The target is a DUF4352 domain-containing protein from Streptococcus, and the sequence used may cover a single domain of it.

Target sequence: MTGSSSLIGDVEYVVHSKELANRVGNEYFGEDANGQYVIVSITVKNNGKKVISLSDKFFKLVKGDVEYEADSGAGIHVKDDSGANLLYSELNPENTATGKVVFDVSPETANDPNLQLQVQTGFWGTEKAMIHLN

Starting design, a 72-residue minibinder: DEAEAIAARGESLGHPEAAEDLRALFSLYMRVSRQARITPPEDGEQRAYYYRMREEIFRKMERILEAAEARQ

Predicted complex (target, then binder):
Amino acid sequence: MTGSSSLIGDVEYVVHSKELANRVGNEYFGEDANGQYVIVSITVKNNGKKVISLSDKFFKLVKGDVEYEADSGAGIHVKDDSGANLLYSELNPENTATGKVVFDVSPETANDPNLQLQVQTGFWGTEKAMIHLN
Amino acid sequence: DEAEAIAARGESLGHPEAAEDLRALFSLYMRVSRQARITPPEDGEQRAYYYRMREEIFRKMERILEAAEARQ
């Protein structure tokens, strides 16, 4: 399946793609990766009854026992195909939002076939799930 | 205020690419500022995260404006 999904509590996550890049942004404004950027395209659906706030803090890359937090600074530069940015938006009940989350990892990690995305509910995340990226 | 002034200044420079970037960053700046305001005071680490990101966005806006103004 090109997309992998997980339901955590009342929030559903769908991963559409993993892309690799060495730079995000444009000529005047951008960031170069220290290693390699892994850019994950994600849709979030709020099946709950309350508005939720979206943040790249809800996502980590995981390779075995190693966790990688999102690169929020790089994420600021990355928009989906519609020009929207997922960061810091609010998502009403029954609505979906699509966007990208960016990680700066080694090229070996970026290409690791066992790389997974951990998703969690809320900022402190009492529930977590793993989604395979390959 | 300061972020709004930077975005407004960017619109006046005749640099469409810079103006677009500043407009997008100002939108993010406003969103993160709202998230900080609606985060309960007892969630101090979460509020600190939002303020840190607001500062980072502001500094990126400053860099874009400075680069656009320094053009040859």

The site on the target includes the aromatic loop residues Y28, F29, F123 and W124, a helical stretch carrying S72, G73, I76 and H77, and strand residues S53, Y88 and E90. The binder faces it mainly with helices 2 and 3. All structures here are predicted, and each outcome is calculated from the predicted interface, not measured. Each candidate is made from the baseline, the best design so far, and compared with it.

## Candidate 1: Y49->R

Binder Y49, on helix 3, hydrogen-bonds to target D56 and Y88 and rests against K57, Y88 and F123. Changing it to arginine is strongly disfavored by the calculation. No reliable binding pose emerges. A flexible cation is probably a poor substitute for a ring among aromatic neighbours, particularly beside target K57.

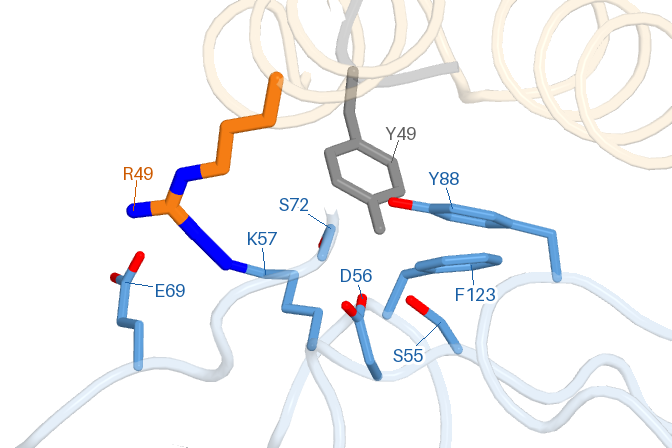
Y49->R near target D56, K57, Y88 and F123, with the old side chain gray, the new one orange and target residues blue. Here and below, any dashes link polar atoms that lie close in one sampled model; the text follows the consensus of the predictions, so the two can differ.

## Candidate 2: L28->Q

Binder L28, on helix 2, lies against target I76 and N85. With glutamine there, the modelled interaction gets weaker. The new side chain only grazes target I76, N85 and L87, and binder Y49 trades its hydrogen bond to target Y88 for one to S55. A polar amide seems to cover this patch less well than leucine.

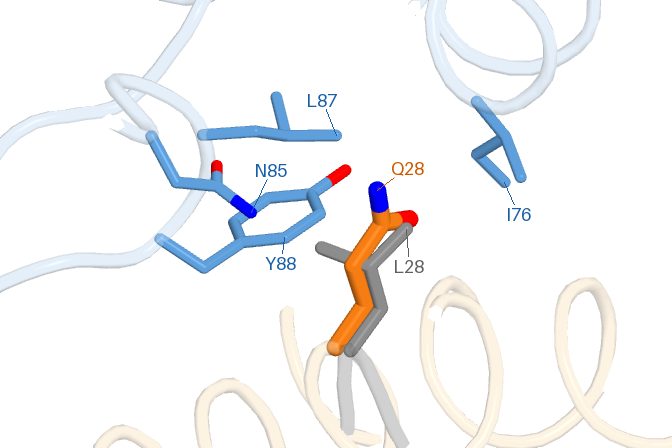
L28->Q beside target I76, N85 and L87.

## Candidate 3: L28->Y and Y49->V

The leucine touching target I76 and N85 grows, while the tyrosine bonded to target D56 and Y88 shrinks. The candidate underperforms badly in silico. Its placement is too uncertain to read contacts from. Valine lacks tyrosine's reach and hydroxyl, and a ring at binder position 28 may crowd the interface; either could be responsible.

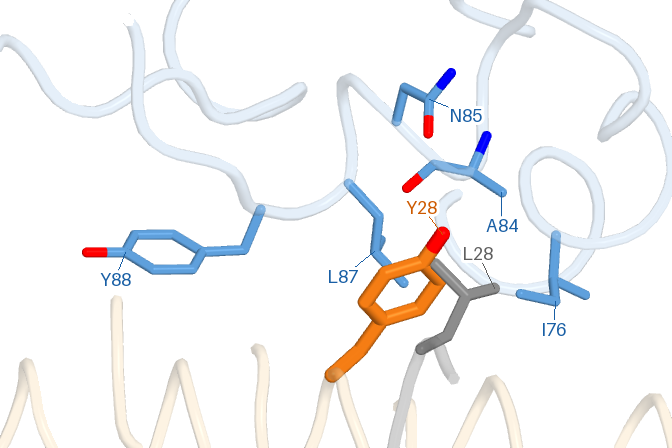
L28->Y with target I76, N85, L87 and Y88.

## Candidate 4: D21->E and Y50->F

On helix 2, binder D21 hydrogen-bonds to target N26 and touches F29; on helix 3, binder Y50 leans on target Y88. The changed design is less likely to bind, by the model, and has no dependable pose. Both changes are conservative, so the acid's length, the tyrosine's hydroxyl or both may matter.

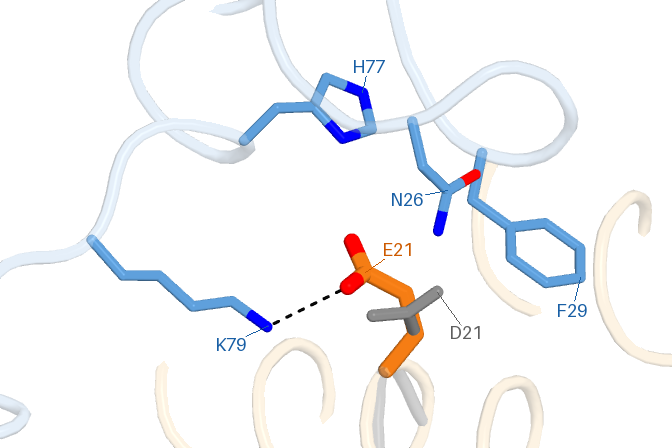
D21->E near target N26, F29 and K79.

## Candidate 5: L25->P and L28->R

Both leucines belong to binder helix 2, the first touching target F29 and the second target I76 and N85. The modelled interface deteriorates sharply, and no well-defined complex results. Proline can disrupt a helix and arginine brings charge to a partly nonpolar contact, so both are plausible causes.

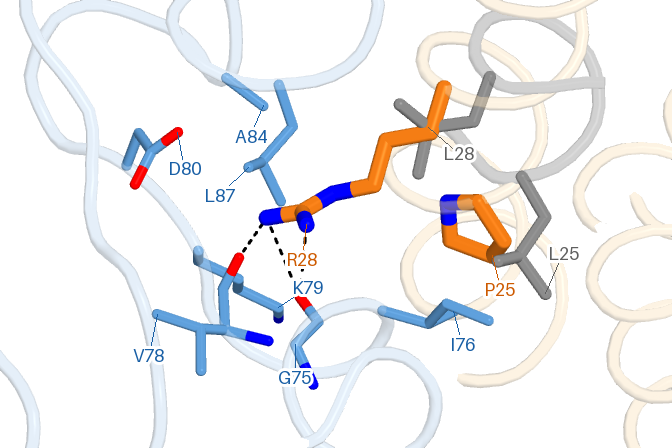
L25->P and L28->R with target I76, K79 and L87.

## Candidate 6: V32->P and I57->V

Binder V32, on helix 2, meets target Y88, and binder I57, on helix 3, meets target I76. The pair of changes is disfavored by the calculation. Both new residues keep those partners, but binder L25, R34 and Q35 lose packing contacts. Losses spread along helix 2 suggest that proline distorts it, though the valine may contribute.

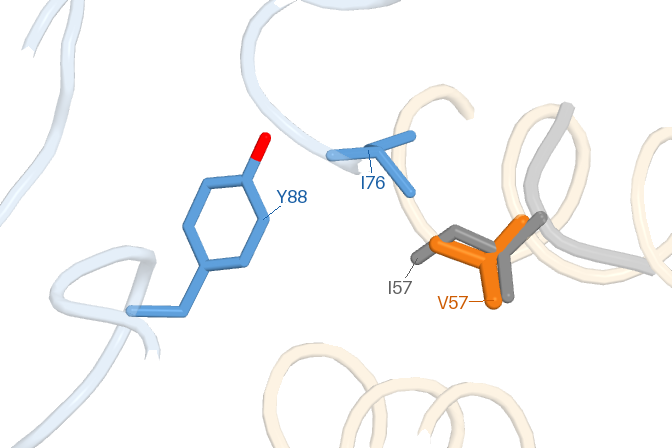
I57->V beside target I76 and Y88.

## Candidate 7: Q46->I and E56->L

On helix 3, binder Q46 contacts target F123, while binder E56 only brushes target G73. This candidate outperforms the baseline in silico, and both changes are carried forward.

The isoleucine reaches target W124 as well as F123, and the leucine settles onto target G73. Binder Y50 and A67 gain contacts with target F123 and F29 respectively, while binder L25 leaves F29. Nonpolar side chains probably suit both the aromatic loop and the backbone exposed at glycine, but their contributions cannot be separated.

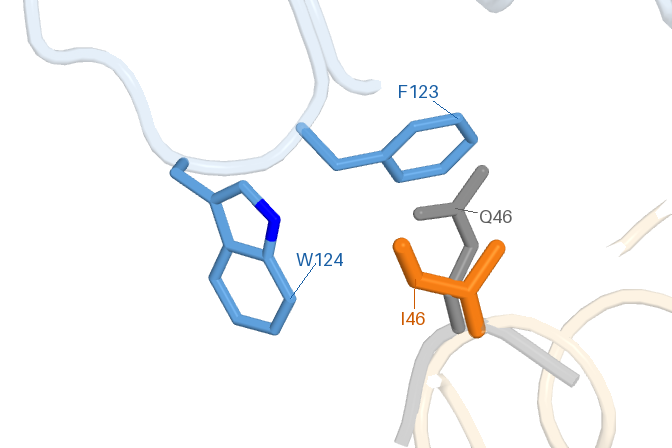
Q46->I beside target F123 and W124.

## Candidate 8: I57->V and I64->V

These helix 3 isoleucines, touching target I76 and F29 respectively, each lose a carbon. The modelled interaction is about as strong as before, and the baseline stays. Binder V57 nearly loses target I76, while binder V64 keeps target F29. Other contacts rearrange, including a new one from binder L56 to target I76 that may compensate.

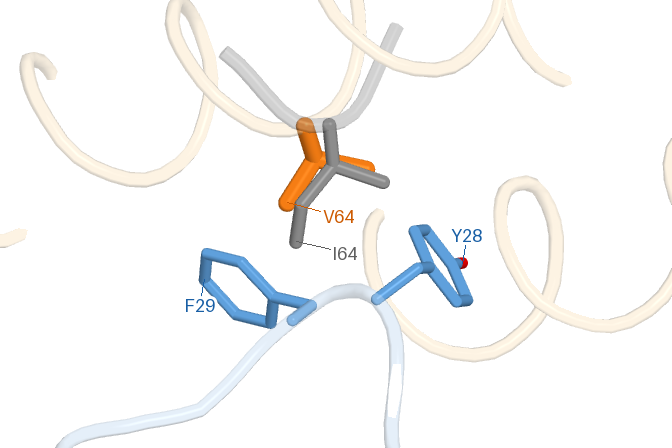
I64->V near target Y28 and F29.

## Candidate 9: D21->Y and I64->E

Binder D21 hydrogen-bonds to target N26, and binder I64 sits against target F29. With these changes the modelled interface deteriorates. The tyrosine keeps the hydrogen bond and both new residues touch target F29, but binder E17, M53 and A67 lose packing contacts. Placing a carboxylate against an aromatic ring may be costly, as may the added bulk of tyrosine.

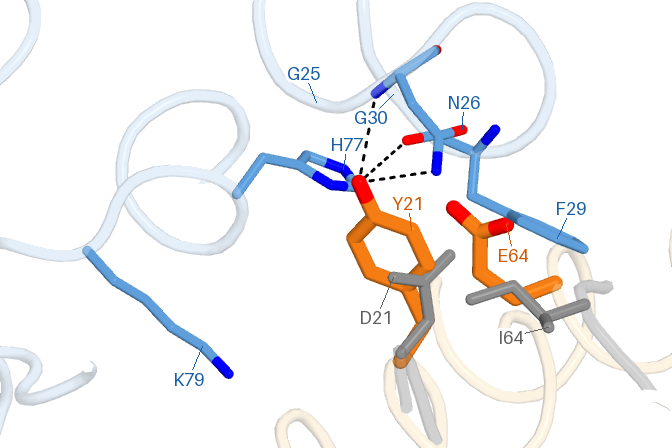
D21->Y and I64->E around target N26 and F29.

## Candidate 10: I38->A and I46->L

Binder I38, on helix 2, makes only glancing contact with target E90, while binder I46 covers target F123 and W124. The result is far less likely to bind, by the model, which cannot place it reliably. The aromatic loop may prefer isoleucine's shape, or I38 may support the binder's own fold; there are no contacts to settle the question.

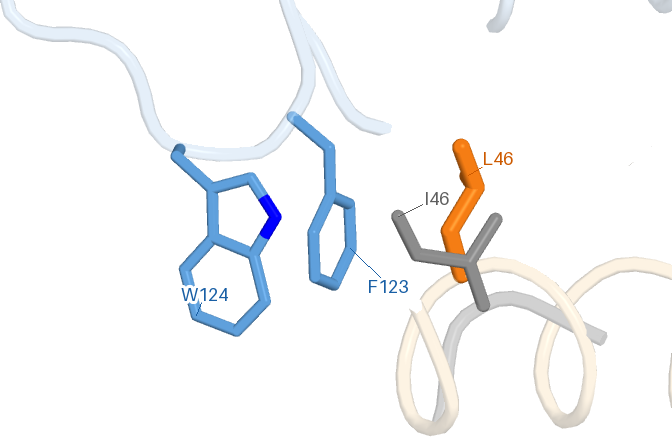
I46->L with target F123 and W124.

## Candidate 11: L25->N and I46->M

In the current baseline, binder L25 rests on target I76, and binder I46 on target F123 and W124. The calculation strongly disfavors the changes and yields no trustworthy pose. Asparagine is polar and a poor helix former, and methionine is more flexible than isoleucine, so either nonpolar contact could suffer.

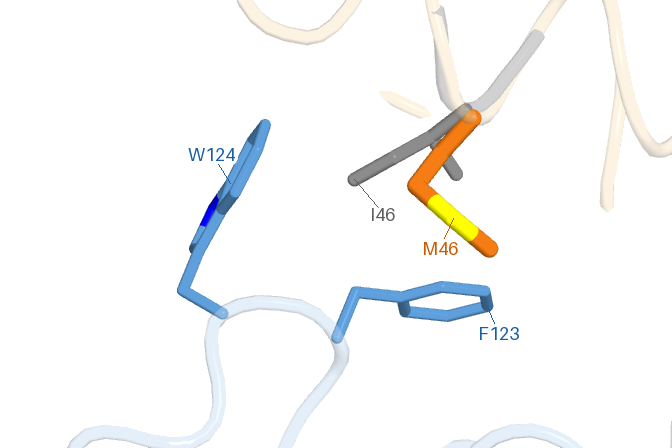
I46->M laid onto the earlier design's pose, beside target F123 and W124.

## Candidate 12: Y49->K and Y50->I

Both binder tyrosines contact target Y88 and F123, and the first also touches target K57 and hydrogen-bonds to S55 and D56. The modelled interaction gets much weaker, with no credible docking arrangement. Removing both rings probably strips the target's aromatic patch of its partners, and lysine may be repelled by target K57.

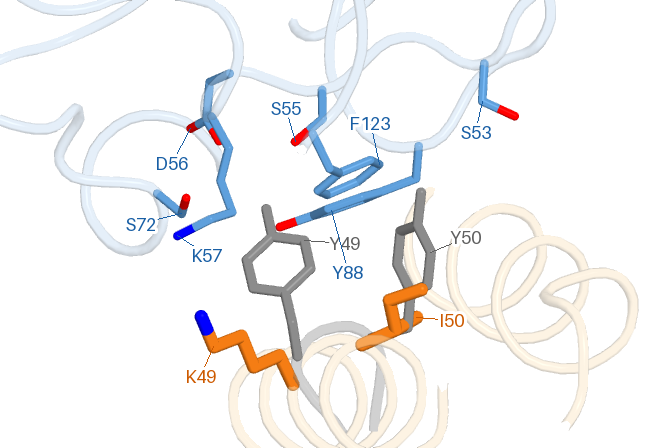
Y49->K and Y50->I laid onto the earlier design's pose, near target D56, K57, Y88 and F123.

## Candidate 13: L25->Y and Y49->W

Larger aromatics replace the leucine on target I76 and the tyrosine bonded to target S55 and D56. The candidate underperforms by a wide margin in silico.

Binder Y25 hydrogen-bonds to target H77 and the backbone of I76. Binder W49 still touches target K57, Y88 and F123, but makes none of the tyrosine's hydrogen bonds. That loss and the extra bulk may matter, although the contacts do not fully explain so large a drop.

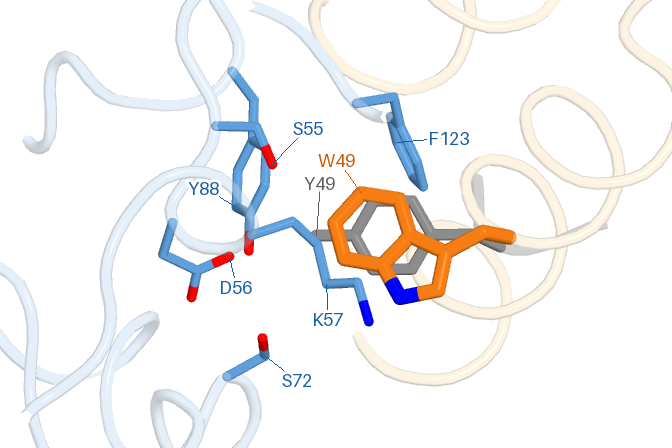
Y49->W among target S55, D56, K57, Y88 and F123.

## Candidate 14: Q35->L and R71->L

Binder Q35, on helix 2, hydrogen-bonds to target S53 and E90 and touches Y88. Binder R71, at the end of helix 3, lies against target Y28. The design becomes less likely to bind, by the model. Binder L35 keeps the same neighbours without hydrogen bonds, and L71 has no stable target contact. A new salt bridge from binder E20 to target K79 apparently cannot offset these losses.

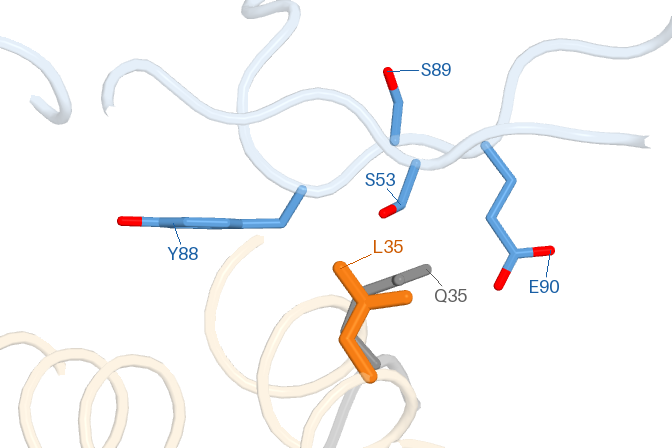
Q35->L beside target S53, Y88 and E90.

## Candidate 15: M53->E and K60->T

On helix 3, binder M53 contacts target S72 and Y88. Binder K60 forms a salt bridge with target E31, hydrogen-bonds to H77 and touches I76. The modelled interface improves, and both changes enter the baseline.

The glutamate hydrogen-bonds to target S72 and Y88, despite lying near the like charge of target D56. The threonine keeps only target I76. Binder L28 and I57 gain contact with target Y88 as binder Y49 loses it. The new hydrogen bonds plausibly outweigh the losses, but neither change is tested alone.

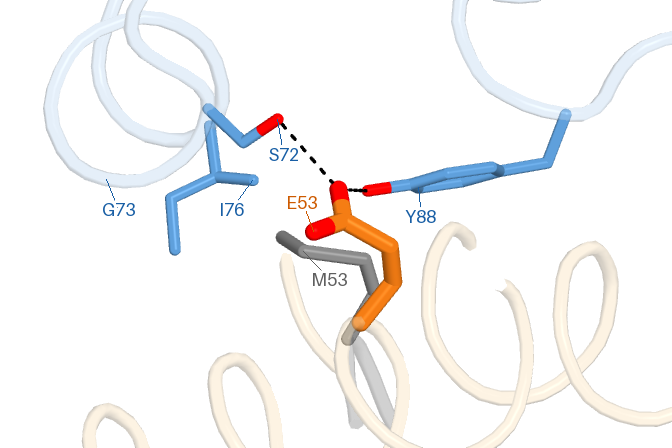
M53->E near target S72, G73, I76 and Y88.

## Candidate 16: V32->A and Q35->N

Both helix 2 residues touch target Y88, and the glutamine also bonds to target S53 and E90. Shortening them is disfavored by the calculation. The alanine still meets target Y88, while the asparagine hydrogen-bonds to that residue's backbone. It is probably too short to reach glutamine's polar partners.

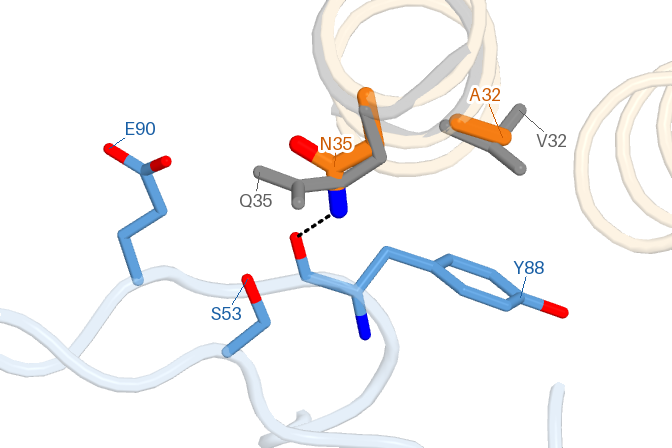
V32->A and Q35->N with target S53, Y88 and E90.

## Candidate 17: L25->W

Binder L25, resting on target I76, becomes tryptophan. The modelled interface deteriorates severely. The indole reaches target G73, I76 and H77, but further along helix 2, binder L28 loses target N85 and binder R31 loses target S89. The large ring may gain its own contacts by shifting its neighbours out of place.

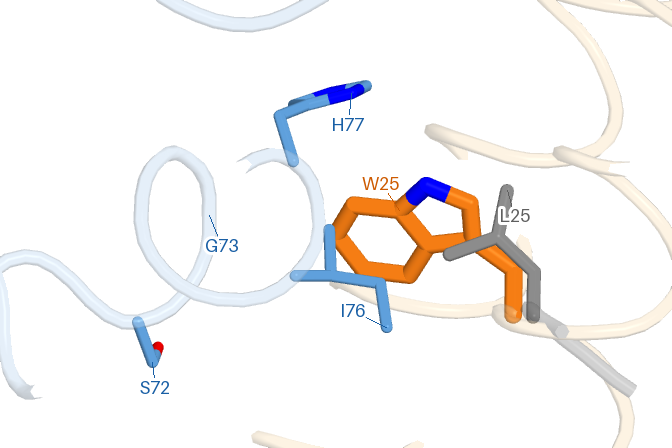
L25->W against target G73, I76 and H77.

## Candidate 18: I64->T

Binder I64, in contact with target F29, becomes smaller and more polar. The candidate performs about the same in silico and is not carried forward. Threonine keeps the contact, and binder D21 and A67 also meet target F29. This position appears to tolerate a smaller branched side chain.

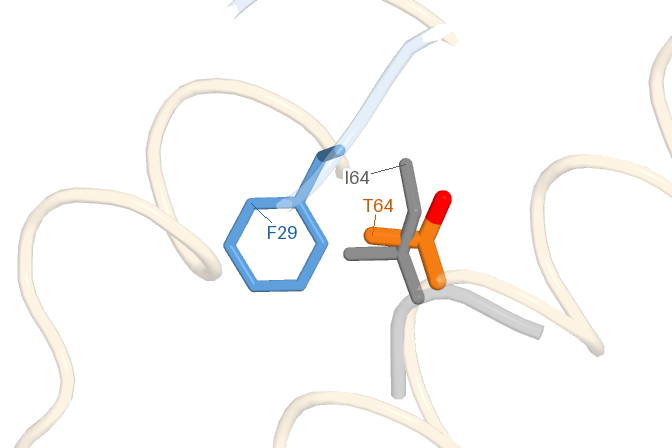
I64->T beside target F29.

## Candidate 19: E53->Q

Binder E53 hydrogen-bonds to target S72 and Y88 and lies close to target D56. With glutamine, the modelled interaction gets stronger, and the change is kept. The hydrogen bonds persist, although binder L28 loses contact with target Y88. The likely gain is relief from repulsion, since the amide offers nearly the same shape without a negative charge.

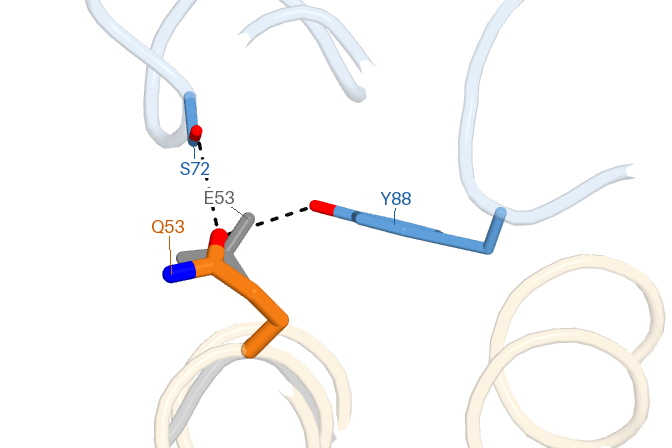
E53->Q with target S72 and Y88.

## Final design and what the predictions favor

Candidate 19 is the best overall and far outperforms the start in silico, with a confidently predicted interface. It carries Q46->I, M53->Q, E56->L and K60->T.

Final sequence: DEAEAIAARGESLGHPEAAEDLRALFSLYMRVSRQARITPPEDGEIRAYYYRQRELIFRTMERILEAAEARQ

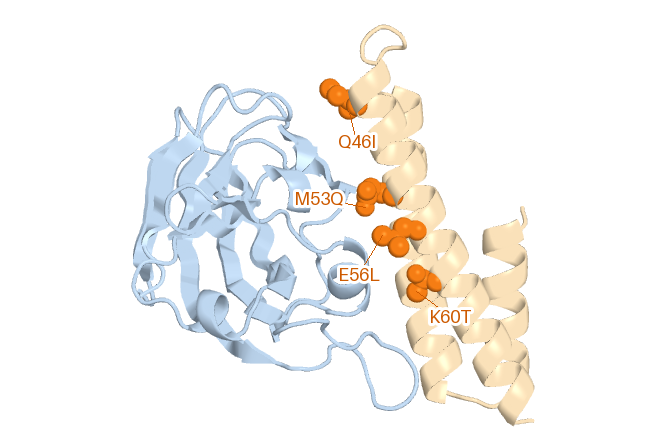
The whole final complex, with the target pale blue, the binder pale orange and side chains that differ from the start as orange spheres.

Around target Y88, F123 and W124, the predictions favor binder tyrosines at 49 and 50 and isoleucine at 46. Every candidate replacing Y49 or I46 fares far worse, though only Y49->R is tested alone. Binder position 53 favors a neutral hydrogen-bonding side chain for target S72 and Y88 over an acid beside target D56.

Around target I76, the favored binder residues are medium-sized and nonpolar, notably leucines at 25 and 28. Binder L56, over target G73, and binder T60 each arrive as half of a favored pair. Toward target E90, the predictions favor keeping the long amide of binder Q35. Binder R31 and R34 add backbone hydrogen bonds and a salt bridge nearby, but are never varied. Binder position 64, on target F29, is more forgiving and accepts valine or threonine.

The calculations argue against a bulky ring at binder position 25, a polar residue at 28, shortening or removing the amide at 35, and proline within helix 2. They tend to favor side chains that match the space and polarity available over larger ones that simply touch more of the target.